# A nanobody against a Tuberaceae ankyrin

The starting design was a 122-residue nanobody (VHH) that sat across the loops and adjoining helices of an ankyrin from Tuberaceae. All structures and binding effects described here were computed, and none should be taken as an experimental result.

Target sequence, possibly one domain of the full protein: MGRIGALKILLERPDIDVNVENQKQESPLQHLLGKGDEATLRALLQDKRVDVNRPSKNGRAPIHEAIRRNRTIILGMLMEDSRINVNSVGHGGWAPLHLAIRMRNDKAFHMALEHPDINVNAQDESGQTPLHFAVRWEVAHMLVALVKRRDVKFDLTNIFGRTAFKYAVESGQVELAQLFPPDAGRV

Starting nanobody: QVQLVESGGGLVQAGGSLRLSCAASGRTFMIHEIGWFRQAPGKERDIVAAIQVATGSPYYADSVKGRFTISRDNAKNTVYLQMNSLKPEDTAVYYCNAEHDTEDDSGSSNSWGQGTQVTVSS

The two are predicted to dock like this:
């Protein structure tokens, strides 16, 4: 009887708390994610009582932890789950797109960008959008992907009054600035 | 932790000038931008001026353009806001903010000062 078999037997009980935290304040989902145990995590996700958005003790939602740890298969399982909040914010108000750009995680970035509920215009605590992040961290291919989105907004400013385009120009990043469409956030 | 201390506020007649200082101290992370914000009673905190640390590039809100100048002294780790031609509408608590990296590079943070009162009498 393997771990998955034992889990399935336990989950047959209607009265258990499938989100009960261990002594490290980790839910079962967060624990399996940390270990990278894809097979057991897949079995756990079949239970509708699981809170797929429950933060760990460090305040990170499962989707953020999967991106940070580069758990691509687990991230895919979470992204396909109808319960997931793909716009969960973590430290500094970072949404999943912010974190994927900062970590230069190409797979996570595209998985997030392709999700139907993704907010491509999420602003962190400094008012920075994914466009601002792509400029700040100099990730040209992610910037190109973002500017092609129909729903991207070029006029959003950070708390210091800068659009992503102005941020690129004023930071001396001429090559990145040239990737923006005409009239995009130039004011 | 980055600690910011504002100074230079006070009471001034309309048309006068004040110079605000924001001194940064404590453990220092990469600071990306430093800005001045103001909050009048019953209003939200609004951007006044900001300066990009790497380039010295300034930003000014429309309401202060031509009257206020932001500058930075890297040697003293201090940002200044020169406020000329002051109007009663400039009356507010002025706050300094620094946007900086966090220790683990998985977030950013904003450090705020405690504020300095500027009062412009008509």
């Amino acid at each position: 009887m393997g771990r998955i078999g034992a889990l399935k037997i336990l989950l047959e009980r209607p009265d258990i708390d499938v989100n009960v935290e261990n002594q490290k304040q980790e839910s079962p989902l967060q624990h399996l994610l940390g270990k990278g145990d894809e097979a057991t995590l897949r079995a756990l996700l079949q239970d509708k009582r699981v809170d797929v958005n429950r933060p760990s003790k460090n305040g990170r939602a499962p989707i953020h932890e999967a991106i940070r740890r580069n758990r691509t298969i687990i991230l895919g399982m979470l992204m396909e789950d109808s319960r997931i909040n793909v716009n969960s914010v973590g430290h500094g108000g970072w949404a999943p797109l912010h974190l994927a750009i900062r970590m230069r995680n190409d797979k996570a970035f595209h998985m997030a960008l392709e999700h139907p509920d993704i907010n491509v215009n999420a602003q962190d605590e400094s008012g920075q959008t994914p466009l601002h992040f792509a400029v700040r961290w100099e990730v040209a291919h992610m910037l190109v992907a973002l500017v092609k989105r129909r729903d991207v907004k070029f006029d959003l400013t950070n708390i210091f009054g800068r659009t992503a385009f102005k941020y690129a120009v004023e930071s001396g990043q001429v090559e990145l600035a040239q990737l923006f469409p005409p009239d995009a956030g130039r004011v | 932790q980055v600690q910011l201390v504002e100074s230079g506020g006070g009471l001034v007649q309309a048309g006068g000038s004040l110079r605000l200082s924001c001194a940064a101290s404590g453990r220092t992370f990469m600071i990306h931008e430093i800005g001045w914000f103001r909050q009048a009673p019953g209003k939200e905190r609004d951007i006044v001026a900001a300066i990009q640390v790497a380039t010295g590039s300034p930003y000014y809100a429309d309401s202060v353009k031509g009257r206020f100048t932001i500058s930075r002294d890297n040697a003293k780790n201090t940002v200044y806001l020169q406020m000329n031609s002051l109007k009663p509408e400039d009356t507010a608590v002025y706050y300094c903010n620094a946007e900086h990296d966090t220790e683990d590079d998985s977030g950013s943070s904003n450090s705020w000062g405690q504020g300095t009162q500027v009062t412009v009498s008509s």

Residues are numbered sequentially along each chain, without an antibody numbering scheme.

The target's loop residue Phe160 lay among the binder's Glu33, Phe37, Ile47, Ala50, Tyr59 and Glu99. In CDR1, the binder's His32 rested on target Arg136 and Trp137, while Glu33 formed a salt bridge with target Arg162. CDR2 ran from that arginine toward the target's Tyr167 and Ser171. CDR3 made salt bridges with the target's Arg60, Arg102 and Arg136, and hydrogen bonds with its Trp94 and Ser126.

Each trial made one mutation in the current lead, the best design up to that point, and was compared with it.

## Trial 1: arginine in place of Gln52

Arginine in place of Gln52, in CDR2, was disfavored by the calculation. The glutamine had lain against target Arg162 and Tyr167 and hydrogen-bonded to target Ser171. Arginine kept that bond and added one to Tyr167, and the binder's His32 gained one to target Arg136, but the contact with Arg162 disappeared. A positive charge so near a target arginine may have cost more than the new bonds returned. The starting design remained the current lead.

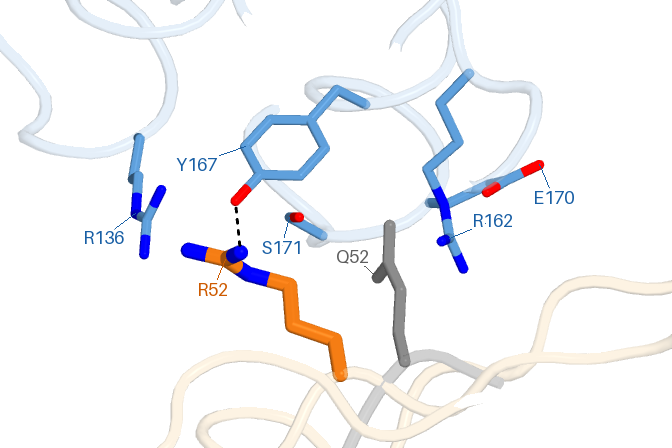
Arginine in place of Gln52 near target Arg162, Tyr167 and Ser171, with the old side chain in gray, the new one in orange and target residues in blue. Each close-up shows one of several predicted models, with close polar atoms joined by dashes; some don't hold up in repeat predictions, and the text doesn't count them.

## Trial 2: lysine in place of Ser57

With lysine in place of Ser57, also in CDR2, the design was inferior by the score. The backbone hydrogen bond to target Arg162 survived, and the longer side chain reached target Glu170, though without forming a salt bridge. The contacts alone did not explain the decline; one possibility was again an unwelcome positive charge near Arg162. Ser57 was kept.

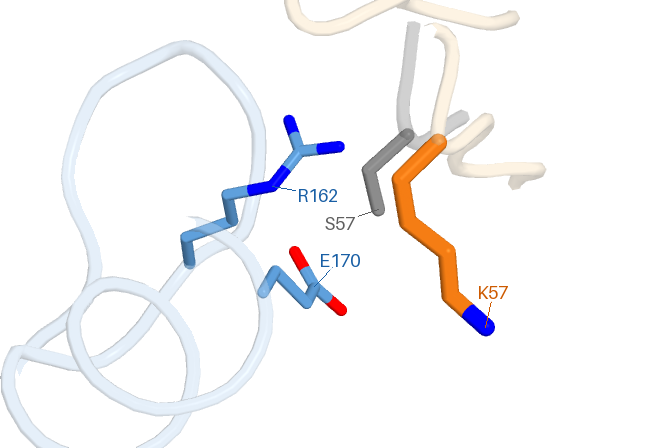
Lysine in place of Ser57, with target Arg162 and Glu170.

## Trial 3: tyrosine in place of Asn97

Tyrosine in place of Asn97, at the base of CDR3, was computed to be strongly unfavorable. The asparagine had only grazed target Ile159 and Phe160, and with tyrosine the complex could not be modelled reliably. Light contact need not mean spare room: a large ring probably crowded the binder residues already gathered around Phe160. The mutation was dropped.

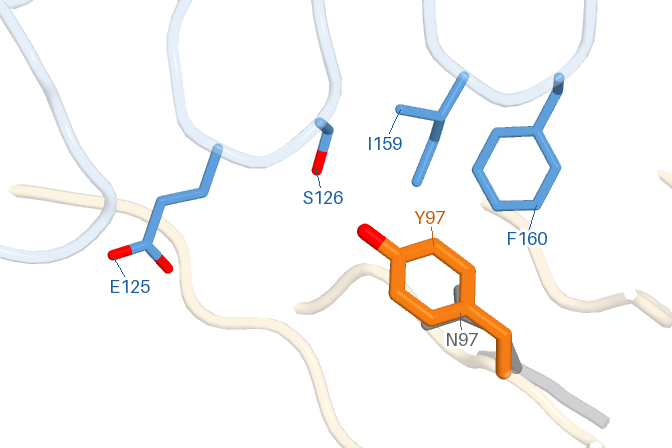
Tyrosine in place of Asn97, with target Ser126, Ile159 and Phe160.

## Trial 4: tyrosine in place of His32

Tyrosine in place of His32, in CDR1, was expected to enhance affinity. Both side chains rested on target Arg136 and Trp137, so the partners were unchanged. The gain may have come from a better fit, since a larger, less polar ring offers more surface to an arginine's flat guanidinium group and to a tryptophan. The Tyr32 design became the current lead.

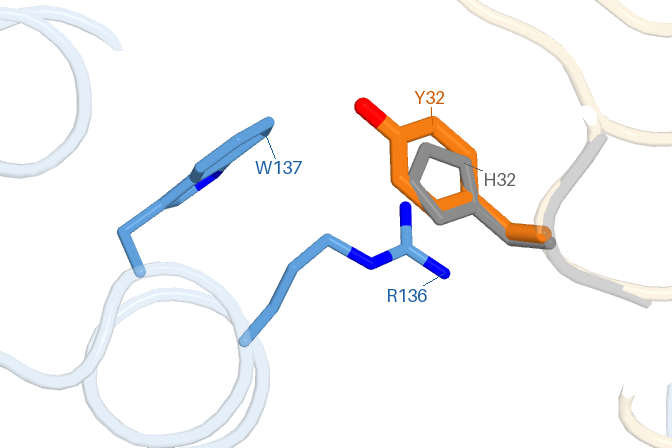
Tyrosine in place of His32, with target Arg136 and Trp137.

## Trial 5: methionine in place of Ala50

The calculation strongly disfavored methionine in place of Ala50, in CDR2. The alanine's methyl group had sat directly against target Phe160, whereas the methionine variant had no dependable binding arrangement. Methionine is chemically suited to an aromatic partner, so size was the likelier problem: its longer chain may have filled the space that Phe160 needed. Ala50 stayed.

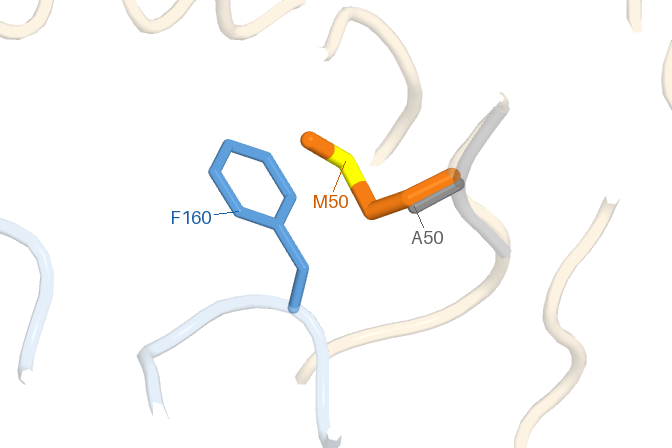
Methionine in place of Ala50 beside target Phe160, with the variant laid onto the earlier design's pose.

## Trial 6: tyrosine in place of Ser108

Tyrosine in place of Ser108, in CDR3, left the design far inferior by the score. In the current lead, the serine made only marginal contact with target Gly92, Trp94 and Asp124. No trustworthy placement emerged for the variant, so its contacts could not be interpreted. The ring was plausibly too large for the gap between CDR3 and these target loops, and it was not carried forward.

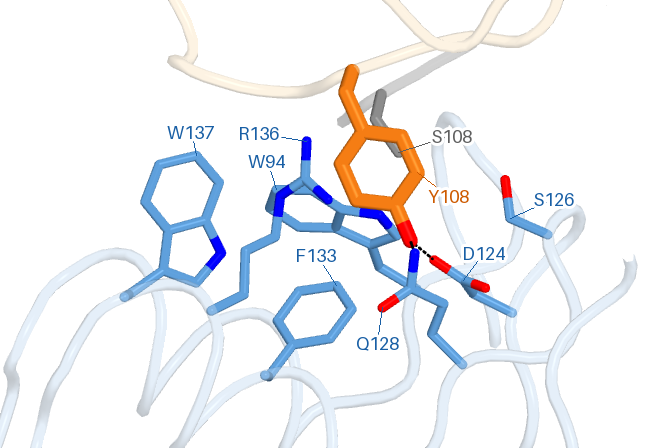
Tyrosine in place of Ser108, with target Trp94, Asp124, Arg136 and Trp137.

## Trial 7: threonine in place of Ser108

Threonine in place of Ser108 was computed to be favorable. Where serine had merely skimmed the target, threonine hydrogen-bonded to target Trp94 and settled against both it and target Trp137. Elsewhere, a contact between the binder's Ser57 and target Glu170 was lost.

Threonine keeps serine's hydroxyl, adds a methyl group and has fewer preferred conformations. Together with the tyrosine result, this suggested a small space that rewarded modest filling. The design with Tyr32 and Thr108 became the current lead.

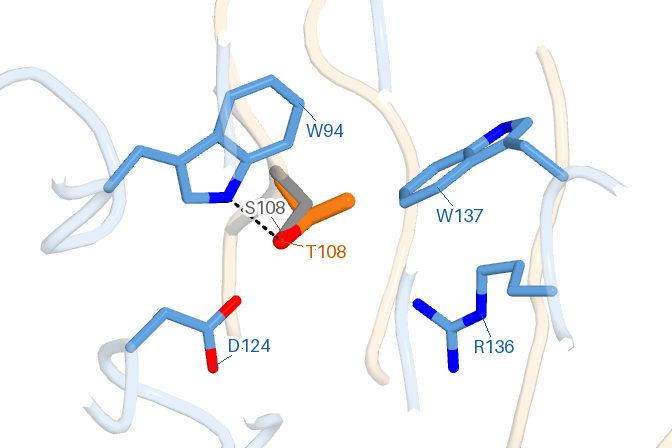
Threonine in place of Ser108, with target Trp94 and Trp137.

## Trial 8: phenylalanine in place of Tyr32

Phenylalanine in place of Tyr32 was essentially equivalent by the score. In the current lead, the tyrosine touched target Arg136; phenylalanine touched both Arg136 and Trp137, and the binder's Ser57 regained its contact with target Glu170. Since removing the hydroxyl made little difference, the six-membered ring was probably the source of the earlier advantage over histidine. Tyr32 was retained.

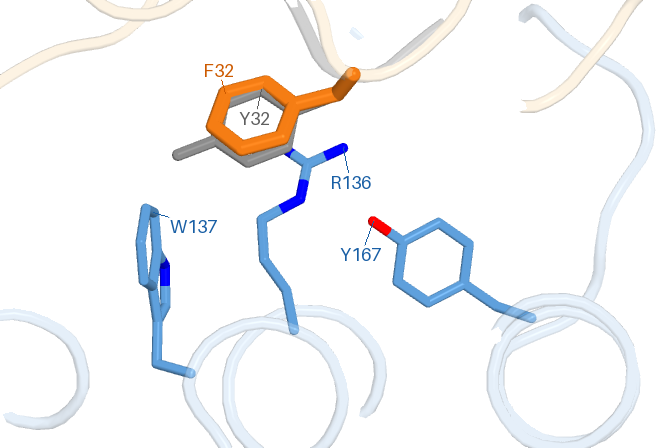
Phenylalanine in place of Tyr32, with target Arg136, Trp137 and Tyr167.

## Trial 9: serine in place of Asn110

Serine in place of Asn110, in CDR3, was expected to reduce affinity sharply. Like asparagine, it hydrogen-bonded to target Ser126, but the binder's Glu99 lost its own bond to that residue. Keeping a hydrogen bond at position 110 was therefore not enough. The longer amide may have held CDR3 at a spacing that serine could not reproduce. The current lead kept Asn110.

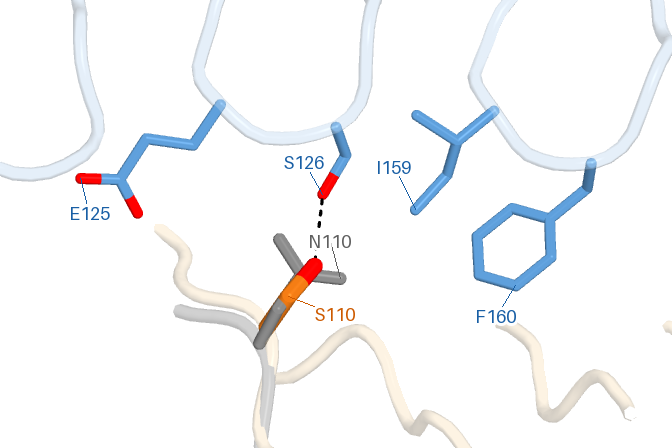
Serine in place of Asn110, with target Glu125 and Ser126.

## Trial 10: arginine in place of Tyr59

Arginine in place of Tyr59, in CDR2, was heavily disfavored by the calculation. The tyrosine had covered target Phe160 and Gly161, and the arginine variant could not be positioned with any certainty. Glycine leaves the backbone exposed, which suits a flat ring. Arginine probably lost this cover while also bringing positive charge toward target Arg162. Tyr59 remained.

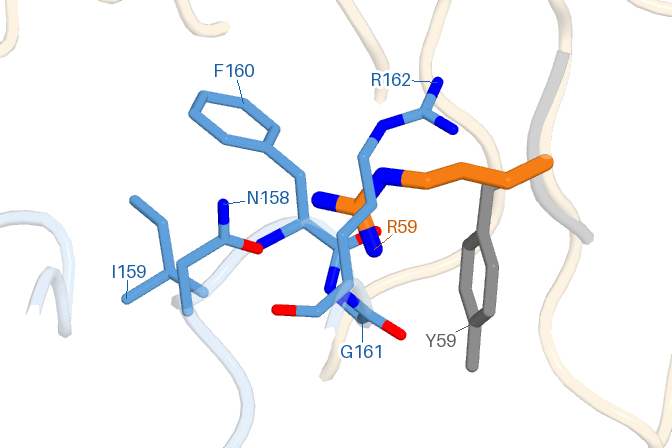
Arginine in place of Tyr59 near target Phe160, Gly161 and Arg162, with the variant laid onto the earlier design's pose.

## Trial 11: glycine in place of Glu33

Glycine in place of Glu33, in CDR1, was computed to be highly unfavorable. The glutamate had both lain against target Phe160 and Arg162 and formed a salt bridge with the arginine. Without it, the predicted binding mode became uncertain. Glycine removes charge and contact surface while loosening the backbone, and this trial could not separate those effects. Glu33 was preserved.

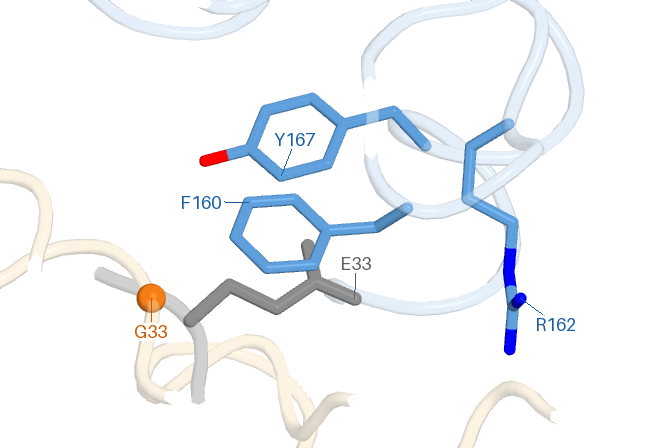
Glycine in place of Glu33, with target Phe160, Arg162 and Tyr167.

## Trial 12: alanine in place of Ser106

The calculation showed no clear preference for alanine in place of Ser106, in CDR3. Serine's hydrogen bond to target Arg60 gave way to a contact between alanine and target His91. Either the two interactions were of similar value or neither mattered much, as is common where water competes for hydrogen bonds. The current lead was unchanged.

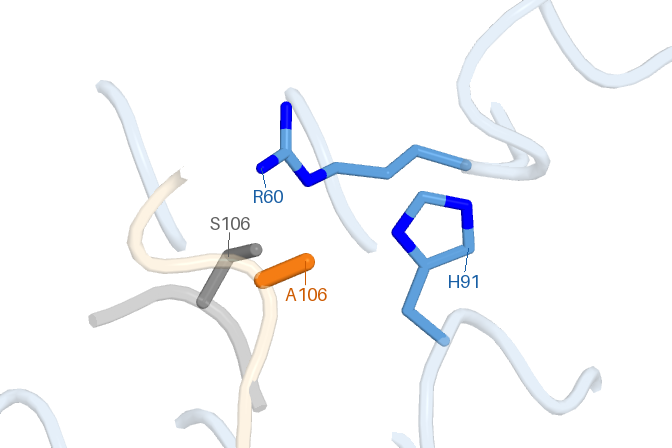
Alanine in place of Ser106, with target Arg60 and His91.

## Trial 13: tryptophan in place of Tyr59

Tryptophan in place of Tyr59 was computed to be roughly neutral. It covered target Phe160 and Gly161 as tyrosine had, and also reached target Arg162 and hydrogen-bonded to the Gly161 backbone. These additions brought no evident gain. Set beside the arginine result, this suggested that the position needed an aromatic face, which tyrosine already supplied. Tyr59 stayed in the current lead.

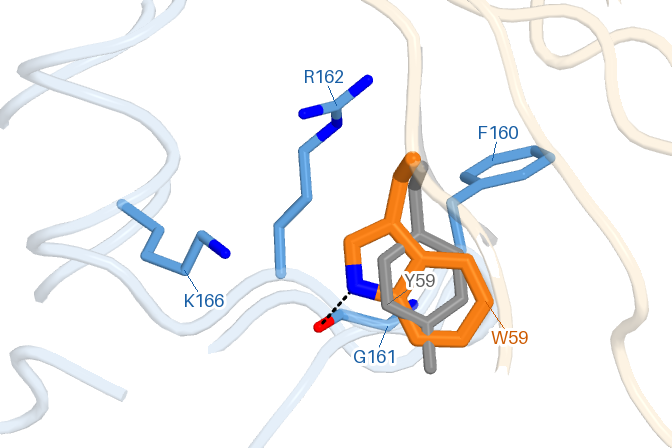
Tryptophan in place of Tyr59, with target Phe160, Gly161 and Arg162.

## Trial 14: alanine in place of Asn110

The design with alanine in place of Asn110 was markedly inferior by the score. The hydrogen bond to target Ser126 vanished, leaving only faint contact with that residue and target Glu125. The binder's Ser57 picked up a contact with target Glu170, which did not compensate. Both shorter residues had now fared badly, one with a hydrogen bond and one without, so asparagine's reach and geometry seemed important. It was kept.

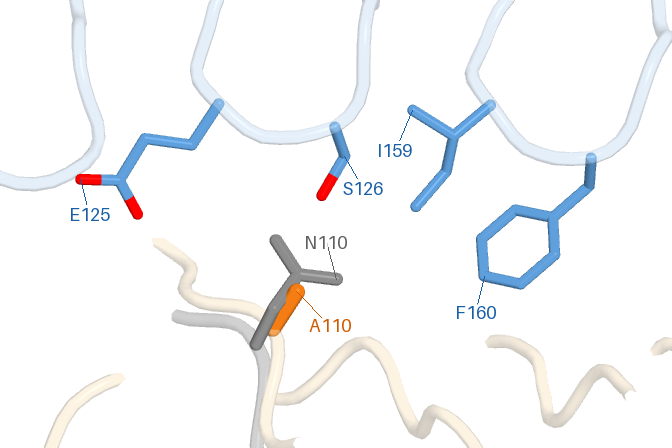
Alanine in place of Asn110, with target Glu125 and Ser126.

## Trial 15: aspartate in place of Glu99

Aspartate in place of Glu99, in CDR3, was expected to reduce affinity. It kept the salt bridge with target Arg136 and the contact with target Phe160, but hydrogen-bonded to target Gln128 instead of Ser126. It also no longer sat close to the like charge of target Asp124.

Elsewhere, the binder's Gln52 and Thr108 lost their hydrogen bonds to target Ser171 and Trp94, respectively, although Gln52, Ser57 and Asp101 made new packing contacts. Shortening the side chain by one carbon seemed to shift the wider interface, outweighing any relief of repulsion. Glu99 was retained.

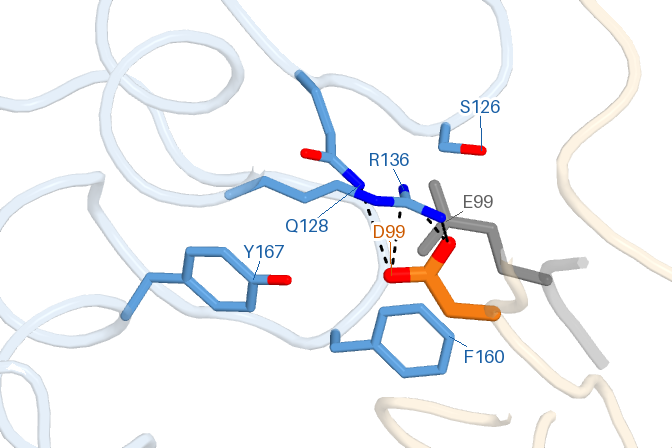
Aspartate in place of Glu99, with target Ser126, Gln128, Arg136 and Phe160.

## Trial 16: arginine in place of Gln52

Arginine in place of Gln52, now alongside Tyr32 and Thr108, was again disfavored by the calculation. It hydrogen-bonded to target Ser171 and the Tyr167 backbone, but gave up glutamine's contacts with target Arg162 and Glu170. The binder's Glu33 also stopped packing against Arg162, and Thr55 lost both its hydrogen bond to the Glu170 backbone and its contact with Ser171. The long, charged side chain appeared to unsettle its neighbors, and it was not adopted.

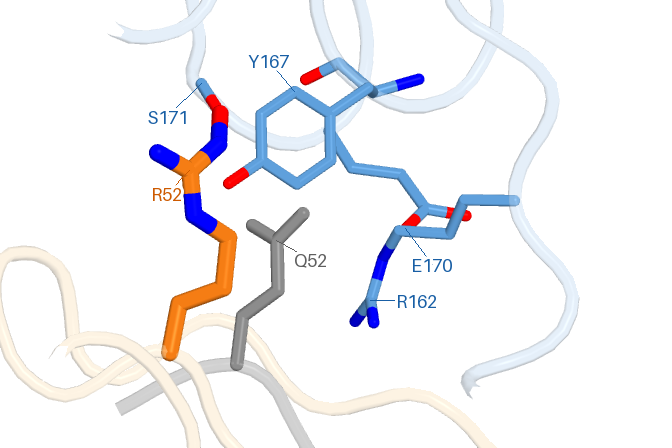
Arginine in place of Gln52, with target Arg162, Tyr167, Glu170 and Ser171.

## Trial 17: leucine in place of Gln52

Leucine in place of Gln52 was superior by the score. It could not make glutamine's hydrogen bond to target Ser171, but it nestled against target Arg162, Tyr167, Glu170 and Ser171. The binder's Ser57 also gained contact with Glu170, including a hydrogen bond to its backbone.

Even charged residues have nonpolar stretches, and those of Arg162 and Glu170, with the Tyr167 ring, probably offered a good surface for leucine. Taken with the arginine trials, this suggested that a snug, uncharged fit mattered more here than hydrogen bonding. Leu52 joined the current lead.

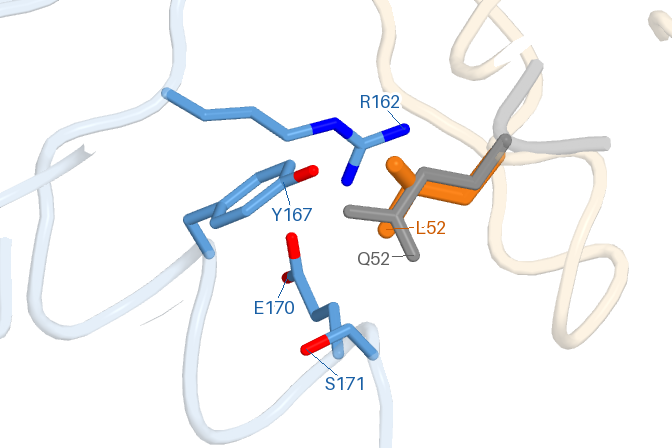
Leucine in place of Gln52, with target Arg162, Tyr167, Glu170 and Ser171.

## The final design

The best design overall carried tyrosine in place of His32, leucine in place of Gln52 and threonine in place of Ser108. It was far superior to the start by the score, and its interface was predicted with confidence. In this model, Tyr32 rested on target Arg136, and Thr108 touched target Trp94 without the earlier hydrogen bond.

Final nanobody: QVQLVESGGGLVQAGGSLRLSCAASGRTFMIYEIGWFRQAPGKERDIVAAILVATGSPYYADSVKGRFTISRDNAKNTVYLQMNSLKPEDTAVYYCNAEHDTEDDSGTSNSWGQGTQVTVSS

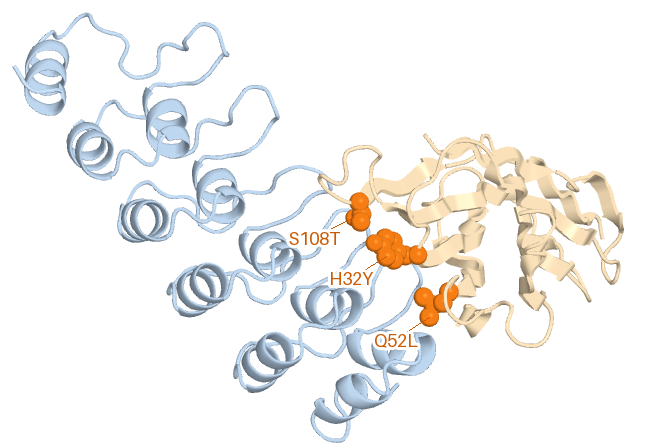
The whole final complex, with the target in pale blue, the binder in pale orange and the side chains that differ from the start as orange spheres.

## What the target wanted from a binder

The predictions favored a close fit around the target's Phe160 and Arg162. On the binder, this meant a small residue at position 50, tyrosine or tryptophan at 59, and glutamate at 33 to pair with the arginine. Framework Phe37 and Ile47 and the salt bridge from Asp105 to target Arg102 were present in both the starting and final models but were not tested.

Near the target's Ser126 and Arg136, the calculations preferred the reach of the binder's Glu99 and Asn110. They also favored tyrosine or phenylalanine at binder position 32 against Arg136, leucine at 52 against target Tyr167 and its neighbors, and threonine at 108 against target Trp94. Position 106 accepted serine or alanine.

The changes to avoid, by these predictions, were positive charge at binder positions 52, 57 and 59, bulky side chains at 50, 97 and 108, and shorter ones at 33, 99 and 110. Added hydrogen bonds did not reliably improve predicted affinity, and the computed gains came from modest changes that appeared to improve the fit.